# A nanobody against a DUF3224 domain-containing protein

The nanobody covers a surface of its target, a DUF3224 domain-containing protein, made mostly of β-strands and the loops and short helical turns beside them. All structures and binding changes described here come from computational prediction, not from measurement.

Target sequence: MTTTRATFEIHLTPIPAGEIEGAIGRFDFTKTWSGGVEGTSRGLMLSGGDPTAGAAGYVAVEVVEATVDGRKGTFLLQQLGTMGTDGQRLDYVVVPGSGTADLTGLTGAVALSVEDGRHEVELTYELP

Starting nanobody: QVQLVETGGGLVQPGGSLRLSCTASGFTFSSYSMYWVRQAPGKGLEWLSGISGSGSTTSYARSVKGRFTISRDNAKNTLYLQMNSLQPDDTAVYFCVKHDTSRPGQDFSFYWGQGTQVTVSS

Co-folded model of the target and the binder:
Amino acid sequence: MTTTRATFEIHLTPIPAGEIEGAIGRFDFTKTWSGGVEGTSRGLMLSGGDPTAGAAGYVAVEVVEATVDGRKGTFLLQQLGTMGTDGQRLDYVVVPGSGTADLTGLTGAVALSVEDGRHEVELTYELP
Amino acid sequence: QVQLVETGGGLVQPGGSLRLSCTASGFTFSSYSMYWVRQAPGKGLEWLSGISGSGSTTSYARSVKGRFTISRDNAKNTLYLQMNSLQPDDTAVYFCVKHDTSRPGQDFSFYWGQGTQVTVSS
Repeated sequence: MTTTRATFEIHLTPIPAGEIEGAIGRFDFTKTWSGGVEGTSRGLMLSGGDPTAGAAGYVAVEVVEATVDGRKGTFLLQQLGTMGTDGQRLDYVVVPGSGTADLTGLTGAVALSVEDGRHEVELTYELP
Repeated sequence: QVQLVETGGGLVQPGGSLRLSCTASGFTFSSYSMYWVRQAPGKGLEWLSGISGSGSTTSYARSVKGRFTISRDNAKNTLYLQMNSLQPDDTAVYFCVKHDTSRPGQDFSFYWGQGTQVTVSS
């Protein structure tokens, strides 16, 4: 089990409301990763609730094309985020079986913190 | 306190050009994606363009791609929209918008400026 640190810059693109408008927000996003994870990712986010009122939730999936501690390939990450007035929870994990090339068999989880817009990541992972 | 102040709106003839500015304060400007959004009279909001905090990623709505250019000057805390080949249907209030990423799980929240009027007319 290996731990590495990274940061990313995220850019969200809101998608106009579709058949499920009014209740659910839709976003495309991109990330540029630096550090122990270095590369780019693209993903989709669906949200509900109002984060400015302190009660909201979201799911996201992204494809990452990167090196992880010098090993190159692609993998998927998935998120389930929940926010309430008393706190927040984030499950942010590698989708099992999604790794390719030098990242085949990758498993792991991401701890995320944000300070003044900067997304700081600690990836804890295993490779066979 | 986050503040976004748009300037540079006004009256312009069809085919003309205009440059909007948005001066930002109360946050670390370079850490946040910024956007331009417009609302034409009697219409909904249209998200025109976005730019990442570093400026490395930009996006454009199909209606403005090739005519409008988003940019930022992180040393001056200023967001820009260069608008070329303006048409009457570009007439709208234009808003400067900040991505609000103050906590994990808030990446879908935004802060809005007050807007500036752009009128394209003969």

Residues are numbered sequentially along each chain, not by an antibody scheme. Of the nanobody's binding loops, CDR1 meets the target loop at Asp116 and Gly117 and joins CDR2 along the target strand from Glu9 to Leu12. CDR3 covers a largely hydrophobic patch that includes target Phe27, Met45 and Tyr58. Each mutant is compared with the baseline, the best design up to that point.

## CDR3 beside target Pro51

Binder Ser109 rests against target Pro51. What happens on mutating Ser109 to Glu?

Result: Predicted binding is weaker, and Ser109 stays. The mutant cannot be placed reliably on the target, so its contacts are unknown. A larger, charged side chain may fit poorly beside the nonpolar proline ring.

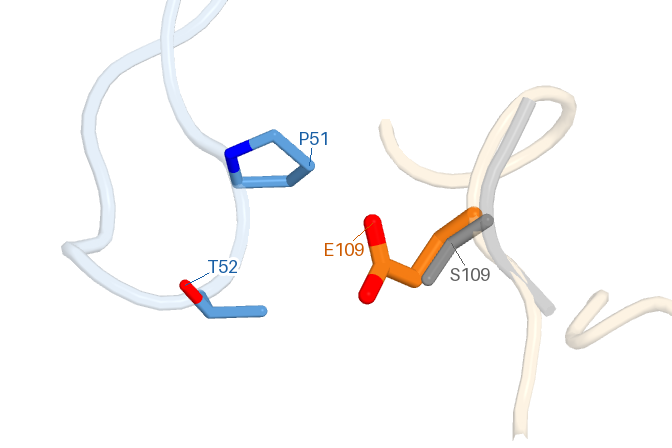
Ser109 to Glu, with the old side chain gray, the new one orange, and target Pro51 and Thr52 blue. Here and below, any dashes link polar atoms that lie close in one sampled model; the text counts only contacts that most of the models share.

How does mutating the same Ser109 to Trp, a large aromatic residue, compare with the baseline?

Result: This mutant is also expected to be a weaker binder and is set aside, again without a dependable model of the complex. Glu and Trp differ chemically but are both larger than Ser, which suggests limited room.

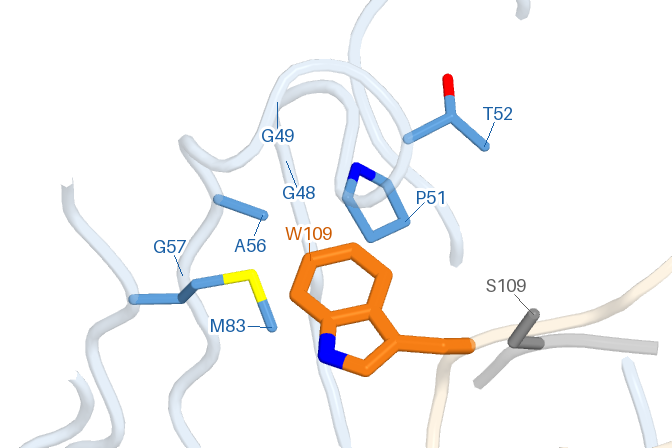
Ser109 to Trp, with target residues including Pro51, Thr52, Ala56 and Met83.

## CDR1 and CDR2 near target Asp116 and His11

Binder Ser31 hydrogen-bonds to the backbone of target Asp116 and lies against Gly117. What follows from mutating Ser31 to Arg?

Result: Predicted affinity increases, and Arg31 enters the baseline. It keeps those contacts, adds a salt bridge to Asp116 and reaches target Arg118, while binder Asp107 loses its hydrogen bond to target His119. The long, positive side chain probably suits this acidic loop through both reach and charge.

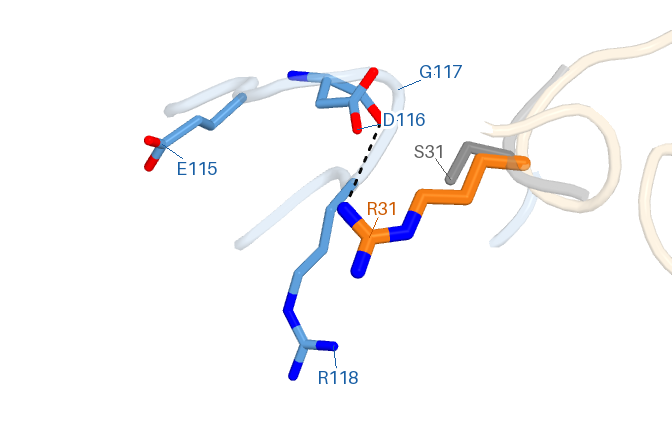
Ser31 to Arg, with target Glu115, Asp116, Gly117 and Arg118.

Binder Ile51, in CDR2, only grazes target His11. Does mutating Ile51 to Leu make a difference?

Result: Predicted binding is stronger, so Leu51 is carried forward. Its contact with His11 is just as marginal, and the contacts do not explain the gain.

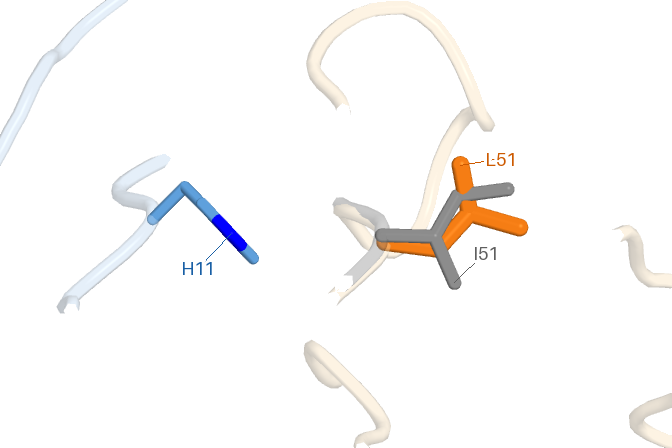
Ile51 to Leu, with target His11.

## CDR3 and CDR2 along the target's strands

Binder Ser102, in CDR3, makes glancing contact with target Val114. What is the effect of mutating Ser102 to Arg?

Result: Predicted affinity decreases, and Ser102 is retained. Arg102 still only brushes Val114. Elsewhere, binder Arg103 gains contact with target Gln88, and binder Asp107 recovers its hydrogen bond to target His119. These gains do not account for the decline, though a positive charge next to Arg103 might unsettle the loop.

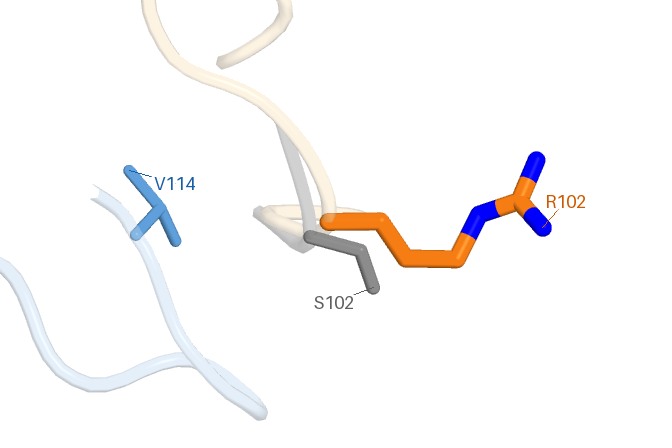
Ser102 to Arg, with target Val114.

In CDR2, binder Thr57 sits against target His11. How does the design respond to mutating Thr57 to His?

Result: The mutant is expected to be a weaker binder, so Thr57 stays. His57 keeps the His11 contact, lies against target Thr30 and hydrogen-bonds to target Thr30 and Thr32. The new bonds may not repay the cost of taking these polar groups out of water; added contacts alone do not ensure a gain.

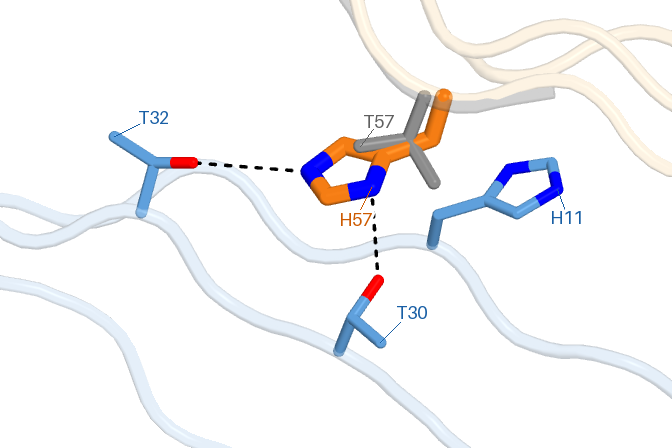
Thr57 to His, with target His11, Thr30 and Thr32.

In the baseline, binder Asp107 of CDR3 only skims target Leu12 and His119. What comes of mutating Asp107 to Thr?

Result: Predicted binding is stronger, and Thr107 joins the baseline. It lightly contacts target Leu12, Met45 and Tyr58, while binder Arg103 settles against target Gln88. A plausible reason is that a small, neutral side chain suits these mostly nonpolar neighbours better than a carboxylate without a firm partner.

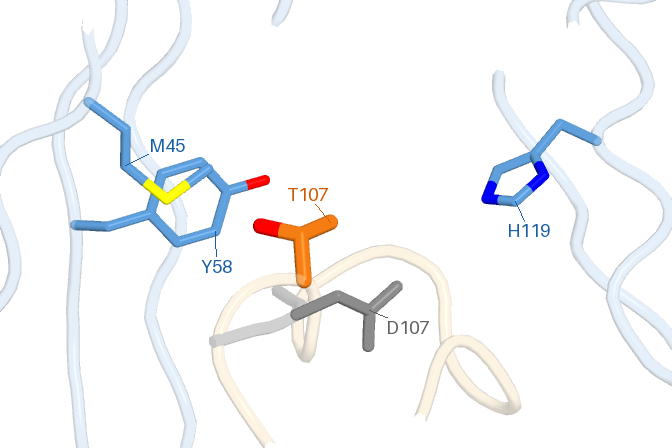
Asp107 to Thr, with target Met45, Tyr58 and His119.

Binder Thr101, also in CDR3, leans on target His119. What does mutating Thr101 to Phe do?

Result: Predicted affinity decreases sharply, and the baseline keeps Thr101. The ring retains His119 and reaches target Ile10 and Gly117, but binder Gln106 loses contact with target Pro51. The added bulk may shift CDR3 out of its preferred position.

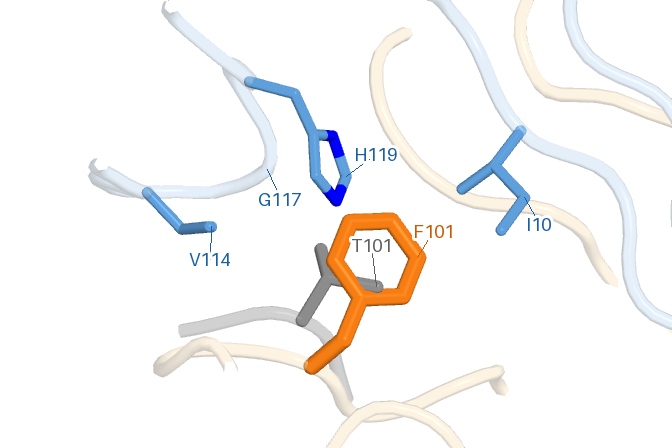
Thr101 to Phe, with target Ile10, Val114, Gly117 and His119.

## CDR2 around target His11

Binder Ser52 nestles against target His11. What happens on mutating Ser52 to Asn?

Result: Predicted binding is much weaker, so Ser52 remains. Asn52 contacts target Glu9 as well as His11, and the backbone of binder Gly53 gains a hydrogen bond to Glu9, but binder Thr57 loses its contact with His11. The larger amide may disturb a close fit around the histidine.

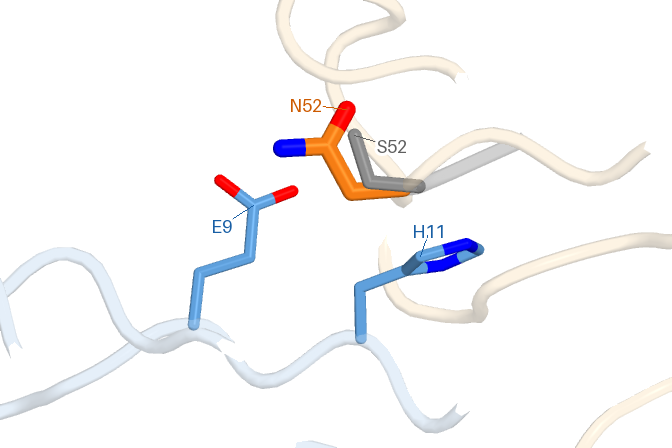
Ser52 to Asn, with target Glu9 and His11.

Binder Gly50 has no side chain and hardly reaches target His11. How does mutating Gly50 to Ser turn out?

Result: A weaker binder is expected, and Gly50 is kept. Ser50 hydrogen-bonds to His11, binder Ser33 rests more closely on that histidine, and binder Thr107 presses against target Met45 and Tyr58. However, binder Tyr35 loses contact with His11, as does binder Gln106 with target Pro51. Even a small addition here seems to force an unfavorable rearrangement.

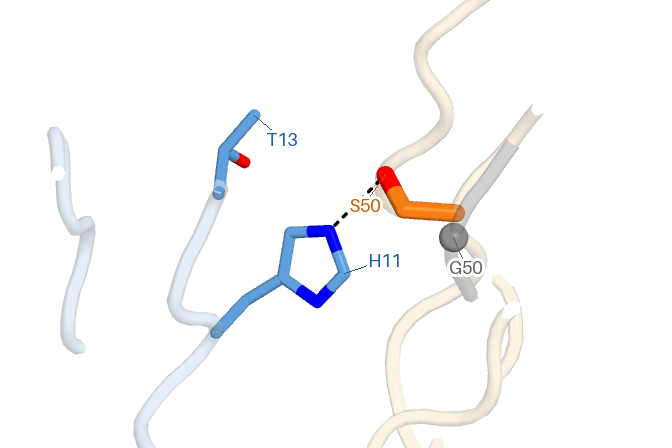
Gly50 to Ser, with target His11 and Thr13.

## CDR1 on the target's Asp116 loop

Binder Tyr32 lies across target Asp116 and Gly117, hydrogen-bonding to the aspartate and to the glycine's backbone. What is the effect of mutating Tyr32 to Lys?

Result: Predicted affinity decreases greatly, and Tyr32 stays. Lys32 keeps only the bond to Gly117 and forms no salt bridge with Asp116. Binder Thr28 and Ser33 lose hydrogen bonds to target Asp116 and Ile10, respectively, and binder Arg31 comes away from Gly117. Ser33 does gain packing with target His11, and binder Thr101 a bond to the Gly117 backbone. The aromatic ring probably supports CDR1 against this loop in a way that a flexible, charged chain cannot.

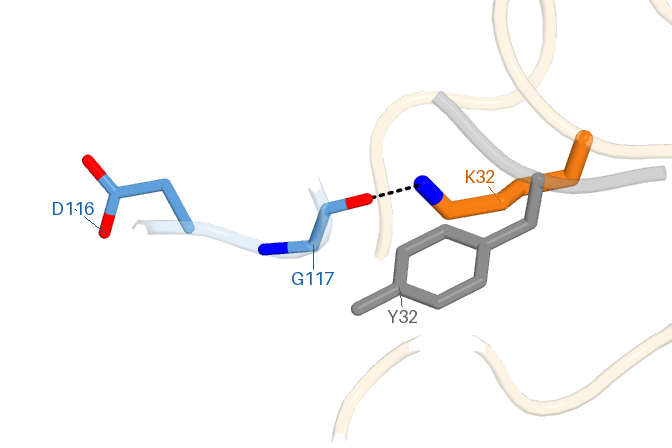
Tyr32 to Lys, with target Asp116 and Gly117.

Binder Arg31 now hydrogen-bonds to the backbone of target Asp116 and contacts Gly117 and Arg118. What follows from returning Arg31 to Ser?

Result: Predicted binding is weaker, so Arg31 is retained. Ser31 holds only the Gly117 contact. Because the current baseline shows no salt bridge here, the advantage of Arg may owe more to its reach along the loop than to a fixed ion pair.

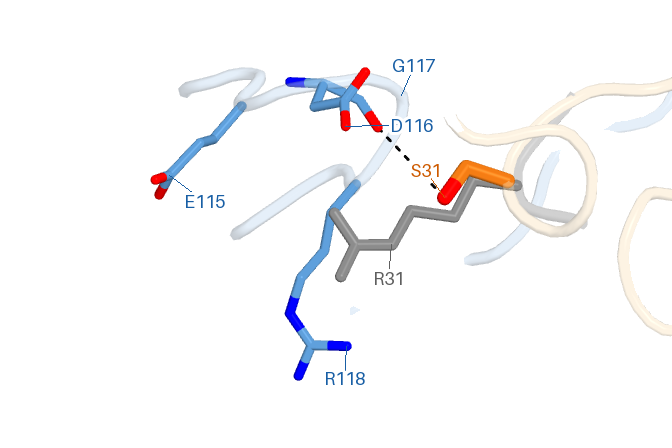
Arg31 to Ser, with target Glu115, Asp116, Gly117 and Arg118.

## CDR2 along the target's Glu9 strand

Binder Leu51 remains at the fringe of target His11. What happens on returning Leu51 to Ile?

Result: Predicted binding is essentially unchanged, and the baseline keeps Leu51. Ile51 likewise grazes His11, though binder Gln106 loses contact with target Pro51. The earlier preference for Leu may depend on the rest of the sequence or reflect variation between predictions.

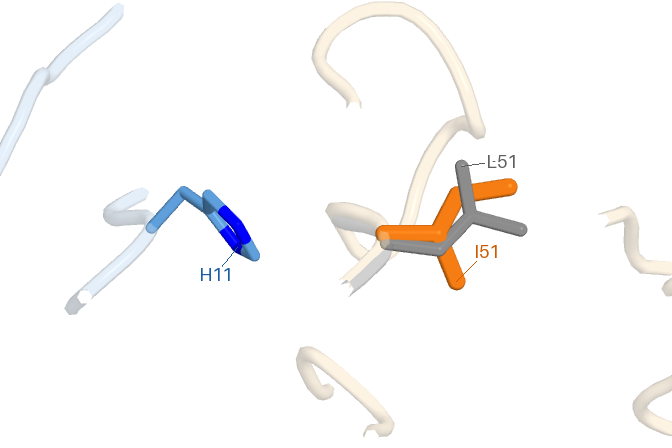
Leu51 to Ile, with target His11.

Binder Ser54 hydrogen-bonds to target Glu9 through both its backbone and its hydroxyl. How does the design fare on mutating Ser54 to Asp?

Result: The mutant is expected to be a far weaker binder, and Ser54 stays. Asp54 makes no consistent contact with the target, and binder Arg31 loses contact with target Gly117. The likely cause is that a hydrogen-bond donor gives way to a negative charge that repels Glu9.

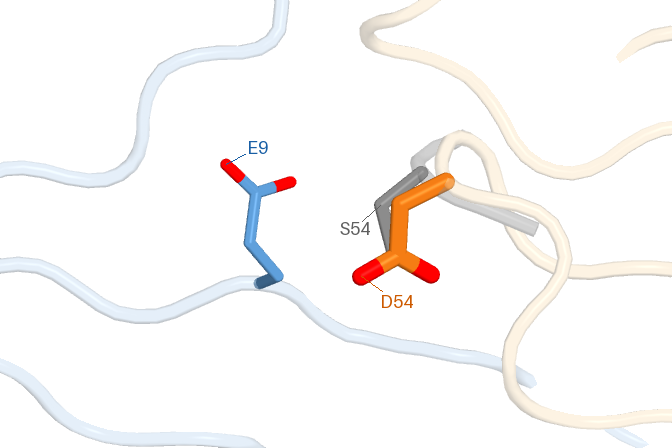
Ser54 to Asp, with target Glu9.

## CDR3 against target Leu112 and Val114

Binder Pro104 rests on target Leu112 and Val114. What does mutating Pro104 to Glu do?

Result: Predicted affinity decreases steeply, so Pro104 is kept. The mutant's placement is too uncertain to assign contacts. Glu probably brings charge to a nonpolar spot while removing the backbone rigidity that proline supplies.

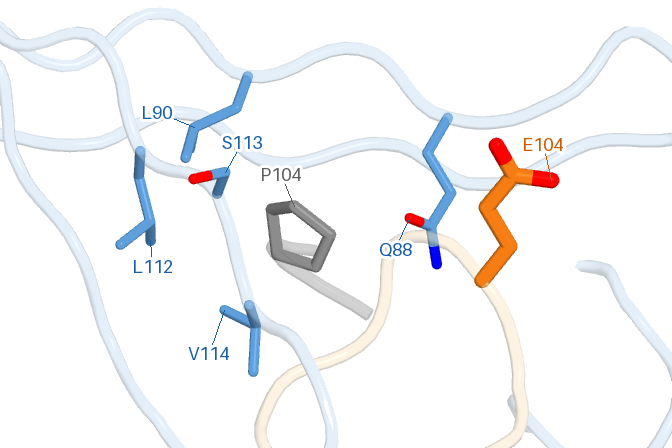
Pro104 to Glu, laid onto the baseline's pose, with target Gln88, Leu90, Leu112, Ser113 and Val114.

## The whole interface

The best design carries Ser31 to Arg, Ile51 to Leu and Asp107 to Thr. Its predicted binding is much stronger than that of the starting nanobody, and its interface is modelled with confidence.

Final nanobody: QVQLVETGGGLVQPGGSLRLSCTASGFTFSRYSMYWVRQAPGKGLEWLSGLSGSGSTTSYARSVKGRFTISRDNAKNTLYLQMNSLQPDDTAVYFCVKHDTSRPGQTFSFYWGQGTQVTVSS

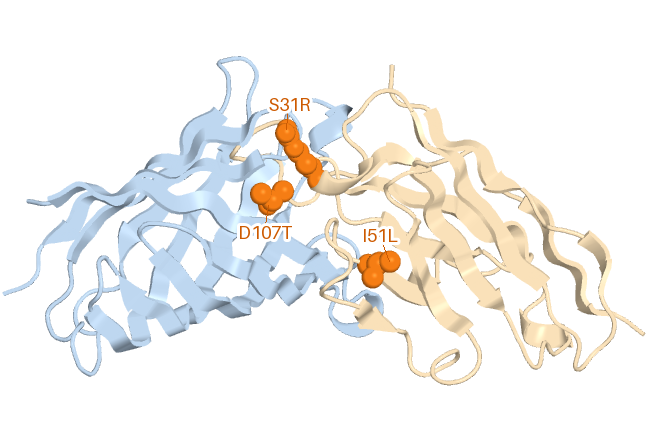
The final complex, with the target pale blue, the binder pale orange and the side chains that differ from the start as orange spheres.

At the target's Asp116 loop, the predictions favor the long side chain of binder Arg31 and the hydrogen-bonding aromatic Tyr32, accompanied by Thr28. Around target Glu9 and His11, they favor small, uncharged binder residues: Gly50, Ser52, Thr57 and the hydrogen-bond donor Ser54. Either Leu or Ile appears acceptable at binder position 51.

In CDR3, they favor compact side chains at 101, 102 and 109, nonpolar Pro at 104 and neutral Thr at 107. Binder Phe108 and Phe110 cover the hydrophobic patch around target Phe27, while binder Ser33 and Tyr35 hydrogen-bond to the backbone of the target's Glu9 strand. These residues are untested by mutation, so their importance is inferred from modelled contacts alone.

The predictions argue against negative charge facing target Glu9 or the nonpolar surfaces under CDR3, against trading binder Tyr32 for a flexible positive residue, and against enlarging the small binder residues around target His11 and His119, even when the larger side chain makes more contacts.